Biochemist: A proline sits in the loop between two helices of our target, the DNA replication/recombination mediator RecO N-terminal domain-containing protein from the unclassified Parcubacteria group. A 77-residue minibinder is designed against that surface.

The target sequence: MIDHIFIGITLTKETSGESDSVVSILTREFGKITALARSAQRVVSKLGPHLEPLRLIEGRLVEKKRSCIADALTQISFRHIRSDPVVFAGALRILAFVREHAAELEQNDLLWETVSRSLRLLDQAVAAGALPSAISREQIFSQIHDKLHRAFGYQ

The starting binder: MVDLDELDDDVSSEVRELYRDFLDMVFRNIPPDDEEGQRRAFKWFVKLLHDIDLLTPDEIEELKRHFKRVLRRRRRR

The two are predicted to dock like this:
Amino acid sequence: MIDHIFIGITLTKETSGESDSVVSILTREFGKITALARSAQRVVSKLGPHLEPLRLIEGRLVEKKRSCIADALTQISFRHIRSDPVVFAGALRILAFVREHAAELEQNDLLWETVSRSLRLLDQAVAAGALPSAISREQIFSQIHDKLHRAFGYQ
Amino acid sequence: MVDLDELDDDVSSEVRELYRDFLDMVFRNIPPDDEEGQRRAFKWFVKLLHDIDLLTPDEIEELKRHFKRVLRRRRRR
Repeated sequence: MIDHIFIGITLTKETSGESDSVVSILTREFGKITALARSAQRVVSKLGPHLEPLRLIEGRLVEKKRSCIADALTQISFRHIRSDPVVFAGALRILAFVREHAAELEQNDLLWETVSRSLRLLDQAVAAGALPSAISREQIFSQIHDKLHRAFGYQ
Repeated sequence: MVDLDELDDDVSSEVRELYRDFLDMVFRNIPPDDEEGQRRAFKWFVKLLHDIDLLTPDEIEELKRHFKRVLRRRRRR
């Protein structure tokens, strides 16, 4: 059994069986990981709330026969993004793009910095009332997407 | 409506559109007497656009100068 502490952002959470979830997380230390979160669908789950997409967490990965999330604690909830349905949808699209294009277990500092910093600045901009109209928000999301392309090495 | 004719011609048309949209939204949503809130919104707008490579350093300085003038004019009574 090997324990690894990580800082990460949950990209997606999908159901697995009756009570479990499979989560994809972009981590600072290990790149993208995919791991089982046991009982994460249960209402009383200590893990489930922390593993929702668009949360920056400190987590503990346990590797035995498969990778499991043993602990998670939210560091940043991105609550202002979550409160704005248009911005939240845009952020989830960014995370889905990252999930699709990031290789499993491939550490990438530029990708981590791009995703984590852009999301934090976006959350603060929403908090300050600094985002313009919906059309201008699409331009901002398009630029974030272009920056991600550069972090993946696409041009 | 805020007059953007005073912006340097070197400010791109894309940045002009974003900034106009920002000004319209900020002055609709943040009261005239909450100037600190208006300045805070401008700070984060500029920080975000800079982070995503939409603003050059020269454009940042030009927007700062313009925003100061806009705030001064709105205070005139």

Structural biologist: That is Pro132. Residues numbered above 100 here are the target's, and the rest are the binder's. Every structure and effect is computed, by comparing predicted interfaces, and none is measured.

Biochemist: Does binding survive F22L intact?

Structural biologist: No, it is predicted to weaken. Phe22, in the binder's first helix, rests against target Ala130, and so does leucine. The contacts don't explain the loss, though the larger ring may fill the space better.

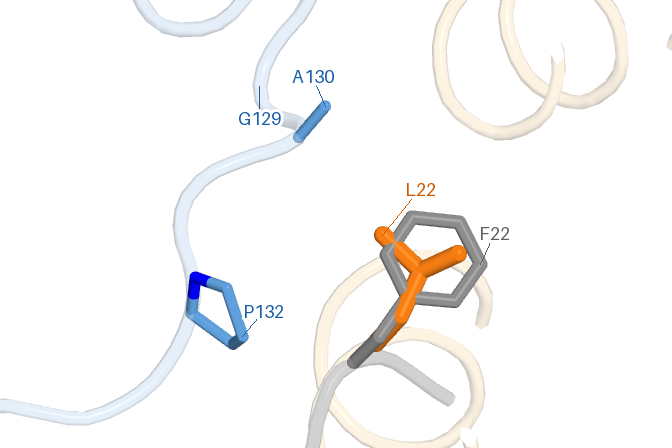
F22L near Gly129, Ala130 and Pro132, with the old side chain gray, the new one orange and target residues blue. Here and below, any dashes link polar atoms that lie close in one sampled model; the description keeps to bonds found in a majority of the models.

Biochemist: Will the target be bound less tightly after M25H/W44A/K47A?

Structural biologist: No, about equally tightly in the prediction. Met25 lies against Ala130 and Leu131, whereas histidine meets Gly129 and Pro132 and hydrogen-bonds to the Gly129 backbone. In the second helix, Trp44 covers Leu121, Gln124, Ala125 and Ala128, but alanine reaches only Ala125. Position 47 grazes Leu121 either way. Gains and losses may cancel, and the starting design remains the running best.

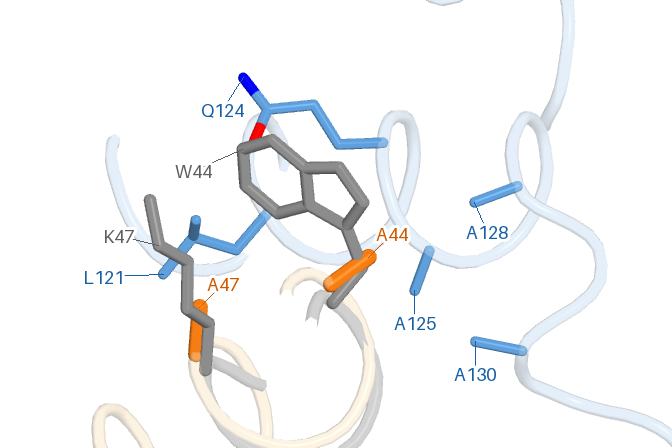
W44A/K47A with target Leu121, Gln124, Ala125, Ala128 and Ala130.

Biochemist: Does I30R give better affinity than the running best has?

Structural biologist: No, predicted affinity is about equal. Ile30, in a binder loop, only brushes Ala128. Arginine hydrogen-bonds to that residue's backbone, but water probably competes for such a bond. The mutation is not kept.

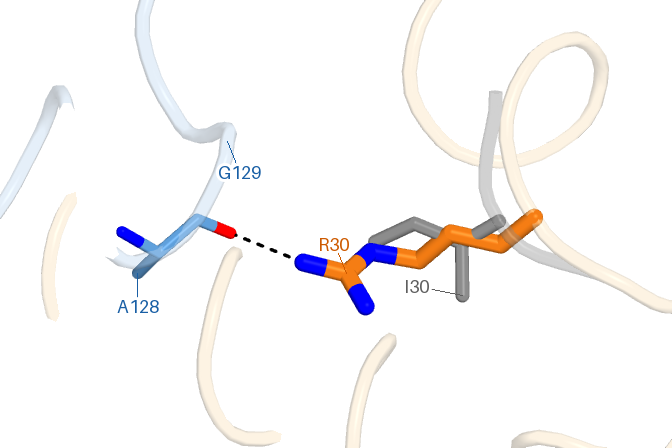
I30R beside target Ala128 and Gly129.

Biochemist: Is F22Y/F45N/I52E likely to hurt the interaction?

Structural biologist: Yes, it likely hurts badly, and no reliable complex emerges. In the running best, Phe22 touches Ala130, Phe45 skims it, and Ile52 nestles against Ile140, Gln143 and Ile144. A charge beside those isoleucines could be costly, but all three mutations add polarity, so none can be singled out.

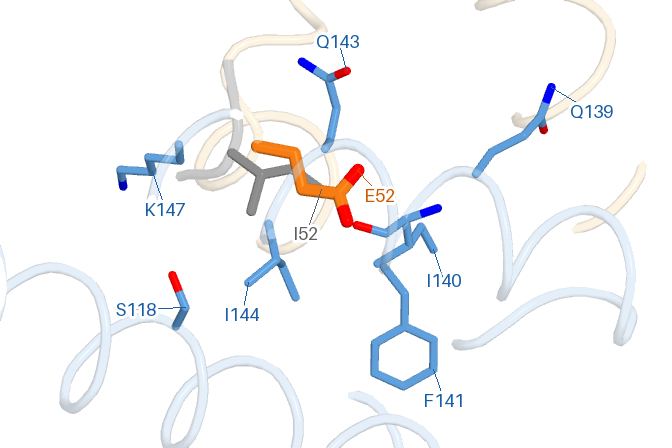
I52E laid onto the earlier pose, near target Ile140, Gln143 and Ile144.

Biochemist: Would I30F be a step backward?

Structural biologist: No, a predicted step forward. Where isoleucine hardly reaches Ala128, phenylalanine lies against Gly129, and binder Phe45 now meets Pro132. Glycine has no side chain, so its exposed backbone plausibly suits a flat ring. This variant becomes the running best.

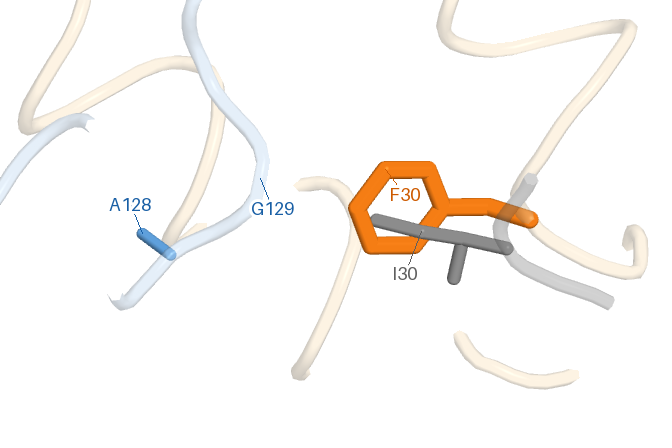
I30F beside target Ala128 and Gly129.

Biochemist: Does binding come through E14S/F30L/L48F intact?

Structural biologist: No, it is predicted to weaken sharply, with no dependable pose. The variant gives up the ring on Gly129 and shortens Glu14, which barely reaches Gln143. It also enlarges Leu48, which fits among Leu121, Leu122 and Ile140. Crowding there is possible but unproven.

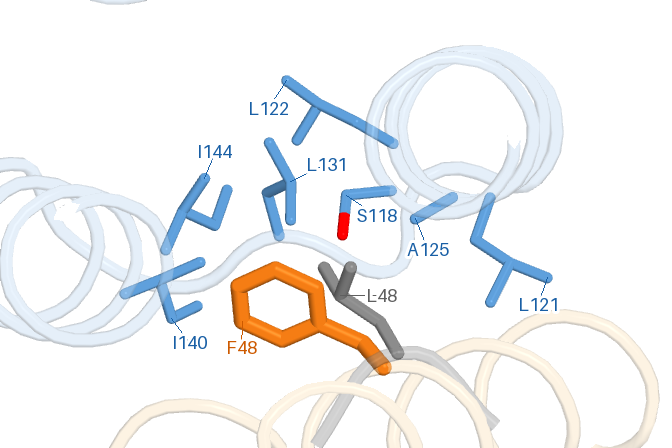
L48F laid onto the earlier pose, among target Leu121, Leu122 and Ile140.

Biochemist: Will the target be held less tightly after D21A/K47R/I52R?

Structural biologist: Yes, far less tightly by the prediction, which cannot place the binder with confidence. Alanine cannot make Asp21's hydrogen bonds to Ser133 and Ser136, and arginine brings charge to Ile52's largely nonpolar site. Either could matter more than the conservative change at Lys47, on the fringe near Leu121.

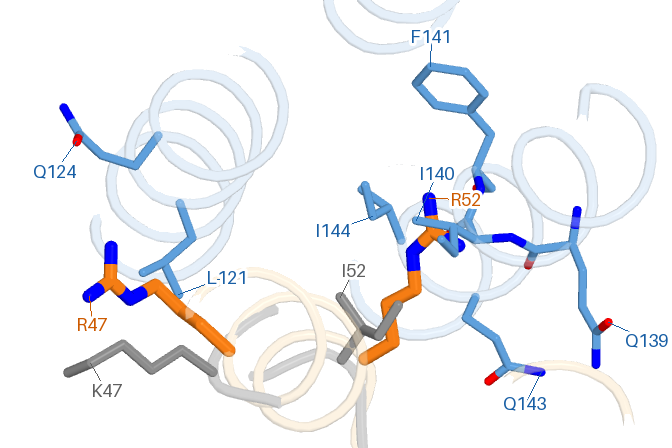
I52R/K47R laid onto the earlier pose, near target Leu121, Ile140, Gln143 and Ile144.

Biochemist: Does E14T/D21E/D51V improve on the running best's affinity?

Structural biologist: No, predicted affinity is much poorer. Thr14 remains marginal, and Glu21 keeps the serine hydrogen bonds but leaves Pro132. Val51 still touches Arg117 and Leu121, but lacks Asp51's salt bridges to Arg117 and Lys147 and its hydrogen bond to Ser118. Binder Asp53 pairs with Lys147 instead. The blame cannot be apportioned.

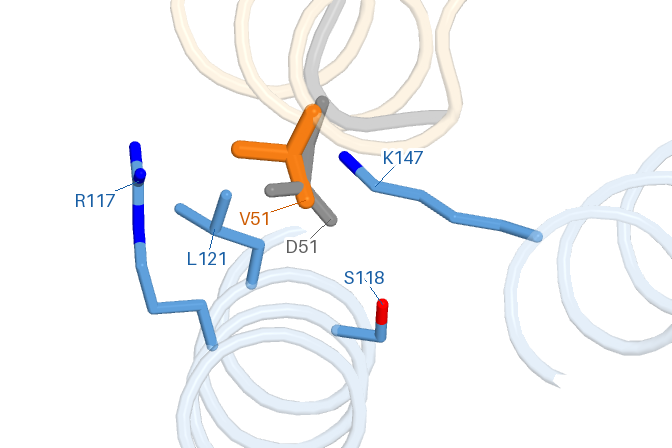
D51V with target Arg117, Ser118, Leu121 and Lys147.

Biochemist: Is V15A/M25H/P57G likely to hurt?

Structural biologist: No, it should actually help, and it becomes the running best. Met25, here against Gly129 and Ala130, gives way to a histidine that hydrogen-bonds to the Gly129 backbone and leans on Leu131 and Pro132. Binder Arg40 also reaches Ala128. Positions 15 and 57 make no lasting target contact before or after. A compact polar ring seems suited to this loop, but M25H is not isolated, and the earlier variant containing it only broke even.

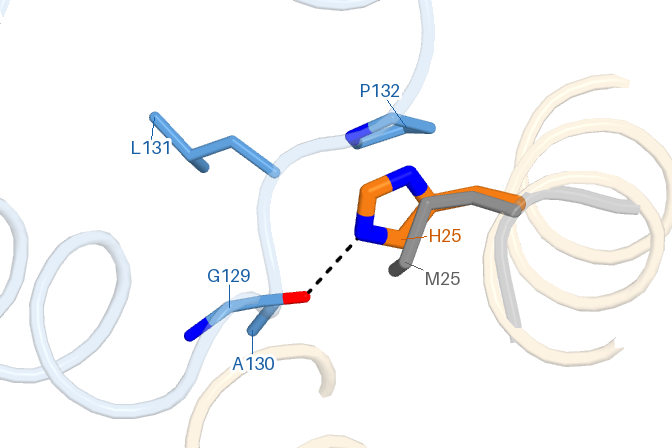
M25H against target Gly129, Ala130, Leu131 and Pro132.

Biochemist: Would H25W/R40L/D53Y set the binder back?

Structural biologist: Yes, predicted binding worsens greatly, leaving no trustworthy pose. Tryptophan may be too bulky for His25's place on the loop, leucine may miss Arg40's contact with Ala128, and tyrosine cannot form Asp53's salt bridge to Arg150. Any of these could contribute.

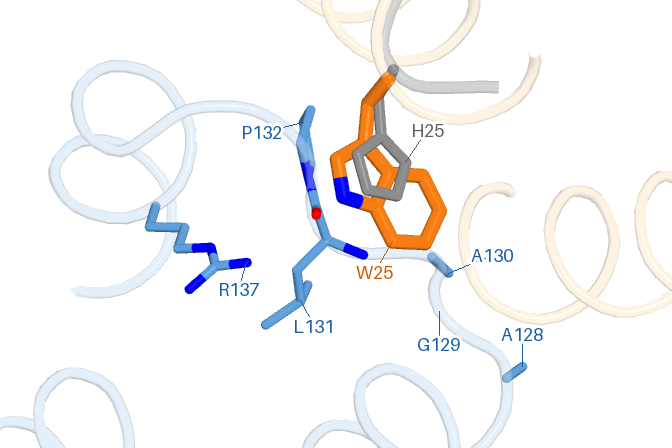
H25W laid onto the earlier pose, near target Gly129, Leu131 and Pro132.

Biochemist: Does binding survive D21T/R40E/A41W?

Structural biologist: No, it falls steeply in the prediction, and the pose is uncertain. Threonine may not reproduce Asp21's hydrogen bonds to Ser133 and Ser136. Glutamate reverses Arg40's charge beside Ala128, and tryptophan needs far more room than Ala41 takes against Ala130. The effects cannot be separated.

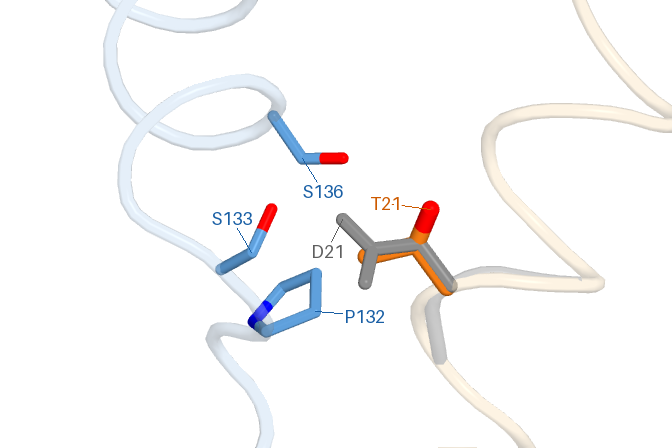
D21T laid onto the earlier pose, with target Pro132, Ser133 and Ser136.

Biochemist: Will the target be bound less tightly after D51S?

Structural biologist: No, about as tightly, according to the prediction. Serine loses the contacts with Arg117, Ser118 and Leu121 and the salt bridge to Lys147, keeping only the backbone hydrogen bond to that lysine. Asp53 forms a salt bridge with Lys147, perhaps compensating. So the lost salt bridges alone probably don't explain the valine variant's decline. Asp51 stays.

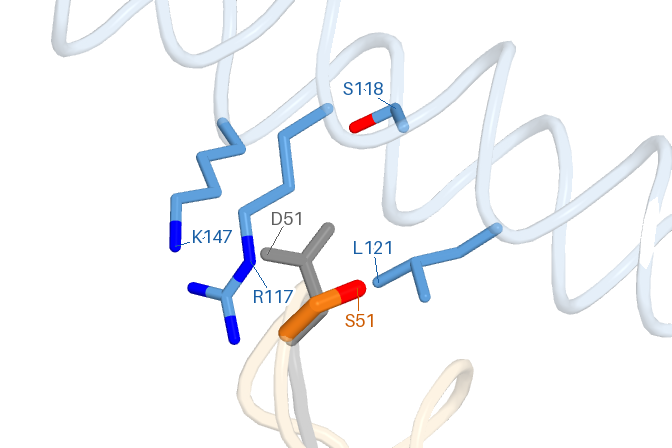
D51S with target Arg117, Ser118, Leu121 and Lys147.

Biochemist: Does L18F give better affinity than the running best has?

Structural biologist: No, the computed affinity is much the same. Both side chains lie against Ser136 and Gln139 from the first helix. His25 gains a hydrogen bond to the Leu131 backbone, while Glu14 loses its bond to Gln139. The ring apparently fits without adding much, and Leu18 stays.

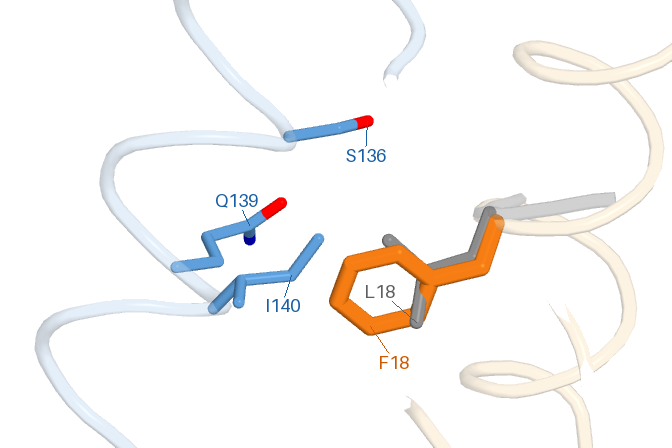
L18F with target Ser136, Gln139 and Ile140.

Biochemist: Is H25L/A41F/D53F likely to harm the interaction?

Structural biologist: Yes, probably severely, and no convincing complex forms. Leucine cannot supply His25's hydrogen bond to Gly129, Phe41 may crowd Ala130, and Phe53 cannot make the salt bridge to Arg150. Their separate costs are unknown.

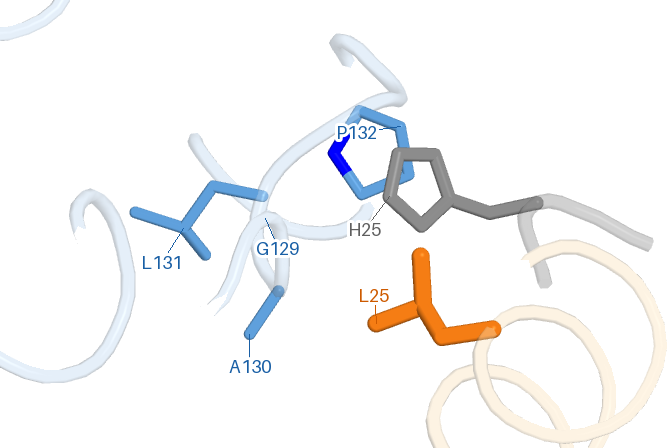
H25L laid onto the earlier pose, near target Gly129, Ala130, Leu131 and Pro132.

Biochemist: Would D51E be a step backward?

Structural biologist: No, the prediction is more like standing still. Glutamate retains the salt bridges to Arg117 and Lys147 and the contact with Leu121, but not the Ser118 hydrogen bond. Asp53 also pairs with Lys147, and Glu14 lets go of Gln139. The flexible basic side chains can presumably accommodate either acid. The running best is unchanged.

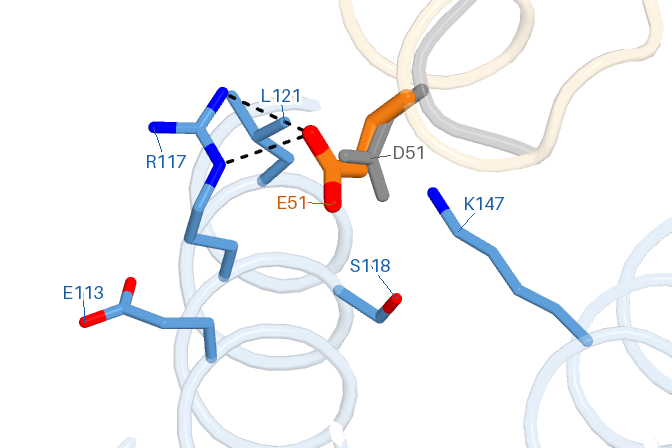
D51E with target Arg117, Ser118, Leu121 and Lys147.

Biochemist: Does binding survive H25I/K43R/D51S intact?

Structural biologist: No, it is expected to weaken. Ile25 loses the Gly129 hydrogen bond and only skims the loop. Ser51 again keeps just the backbone bond to Lys147, and position 43 has no steady contact with either residue. Glu14's bond to Gln139, Asp21's to the Ser133 backbone and Arg40's contact with Ala128 also go. Since D51S alone is neutral, H25I is the likeliest cause, though it is not isolated.

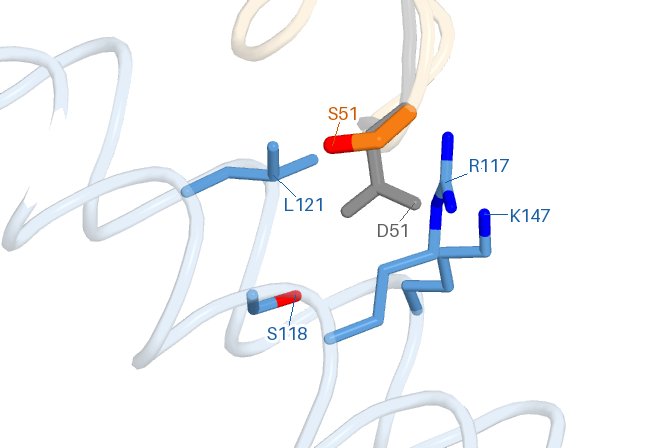
D51S, one of this variant's mutations, with target Arg117, Ser118, Leu121 and Lys147.

Biochemist: Will the target be held less tightly after L49K?

Structural biologist: Yes, much less tightly in the prediction. Leu49, in the second helix, sits against Ile140, whereas lysine hydrogen-bonds to Ser136. Leu18 loses Ser136 and Gln139, and Glu14 loses Gln139. The new bond seems poor payment for putting a charge in a nonpolar spot and disturbing the first helix's contacts.

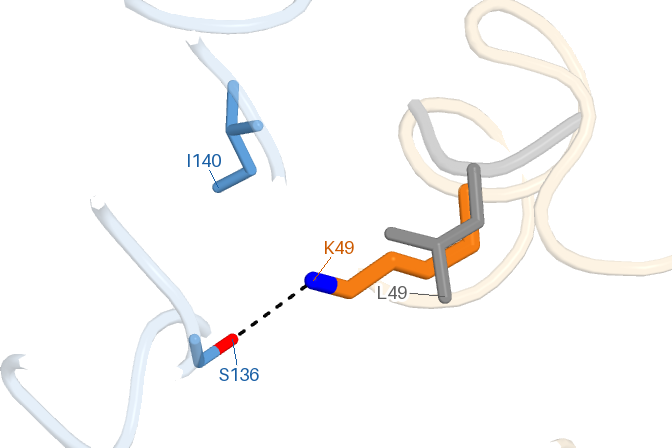
L49K with target Ser136 and Ile140.

Biochemist: Does L18E give better affinity than the running best has?

Structural biologist: No, far poorer predicted affinity. Glutamate still touches Ser136 and Gln139 and adds a hydrogen bond to the serine. However, Glu14's bond to Gln139, Ile52's backbone bond to Gln143 and Arg40's contact with Ala128 disappear. Since leucine and phenylalanine fare alike here, the likely cost is stripping water from a charged group.

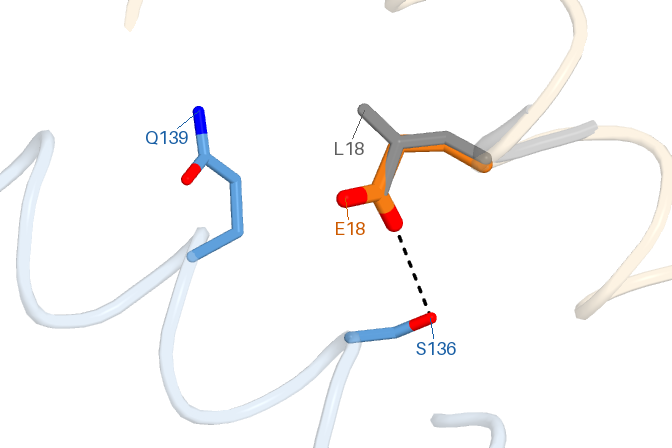
L18E with target Ser136 and Gln139.

Biochemist: Which design comes out best overall?

Structural biologist: The one carrying V15A/M25H/I30F/P57G. It is predicted to bind better than the start, with a confidently modelled interface.

Its sequence: MVDLDELDDDVSSEARELYRDFLDHVFRNFPPDDEEGQRRAFKWFVKLLHDIDLLTGDEIEELKRHFKRVLRRRRRR

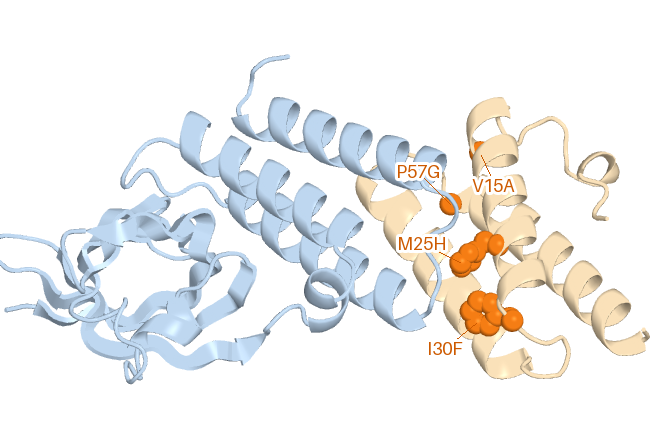
The final complex, with the target pale blue, the binder pale orange and side chains that differ from the start as orange spheres.

Biochemist: What does this target want from a binder?

Structural biologist: The predictions favor rings along its loop: phenylalanine at 30 on Gly129, phenylalanine over leucine at 22 and, less certainly, histidine at 25 bonding to the backbone. On its helices they favor nonpolar side chains, with leucine or phenylalanine at 18 and Leu49 against Ile140. Leu48 and Ile52 extend that patch, Asp21 bonds to Ser133 and Ser136, and Asp53 pairs with Arg150, though these positions only ever change alongside others. Trp44 covers a broad surface but may be replaceable, and position 51 accepts aspartate, glutamate or serine.

Above all, the predictions argue against glutamate at 18 and lysine at 49, even though each gains a hydrogen bond. More tentatively, they discourage charge at 52 and extra bulk at 41 or 48.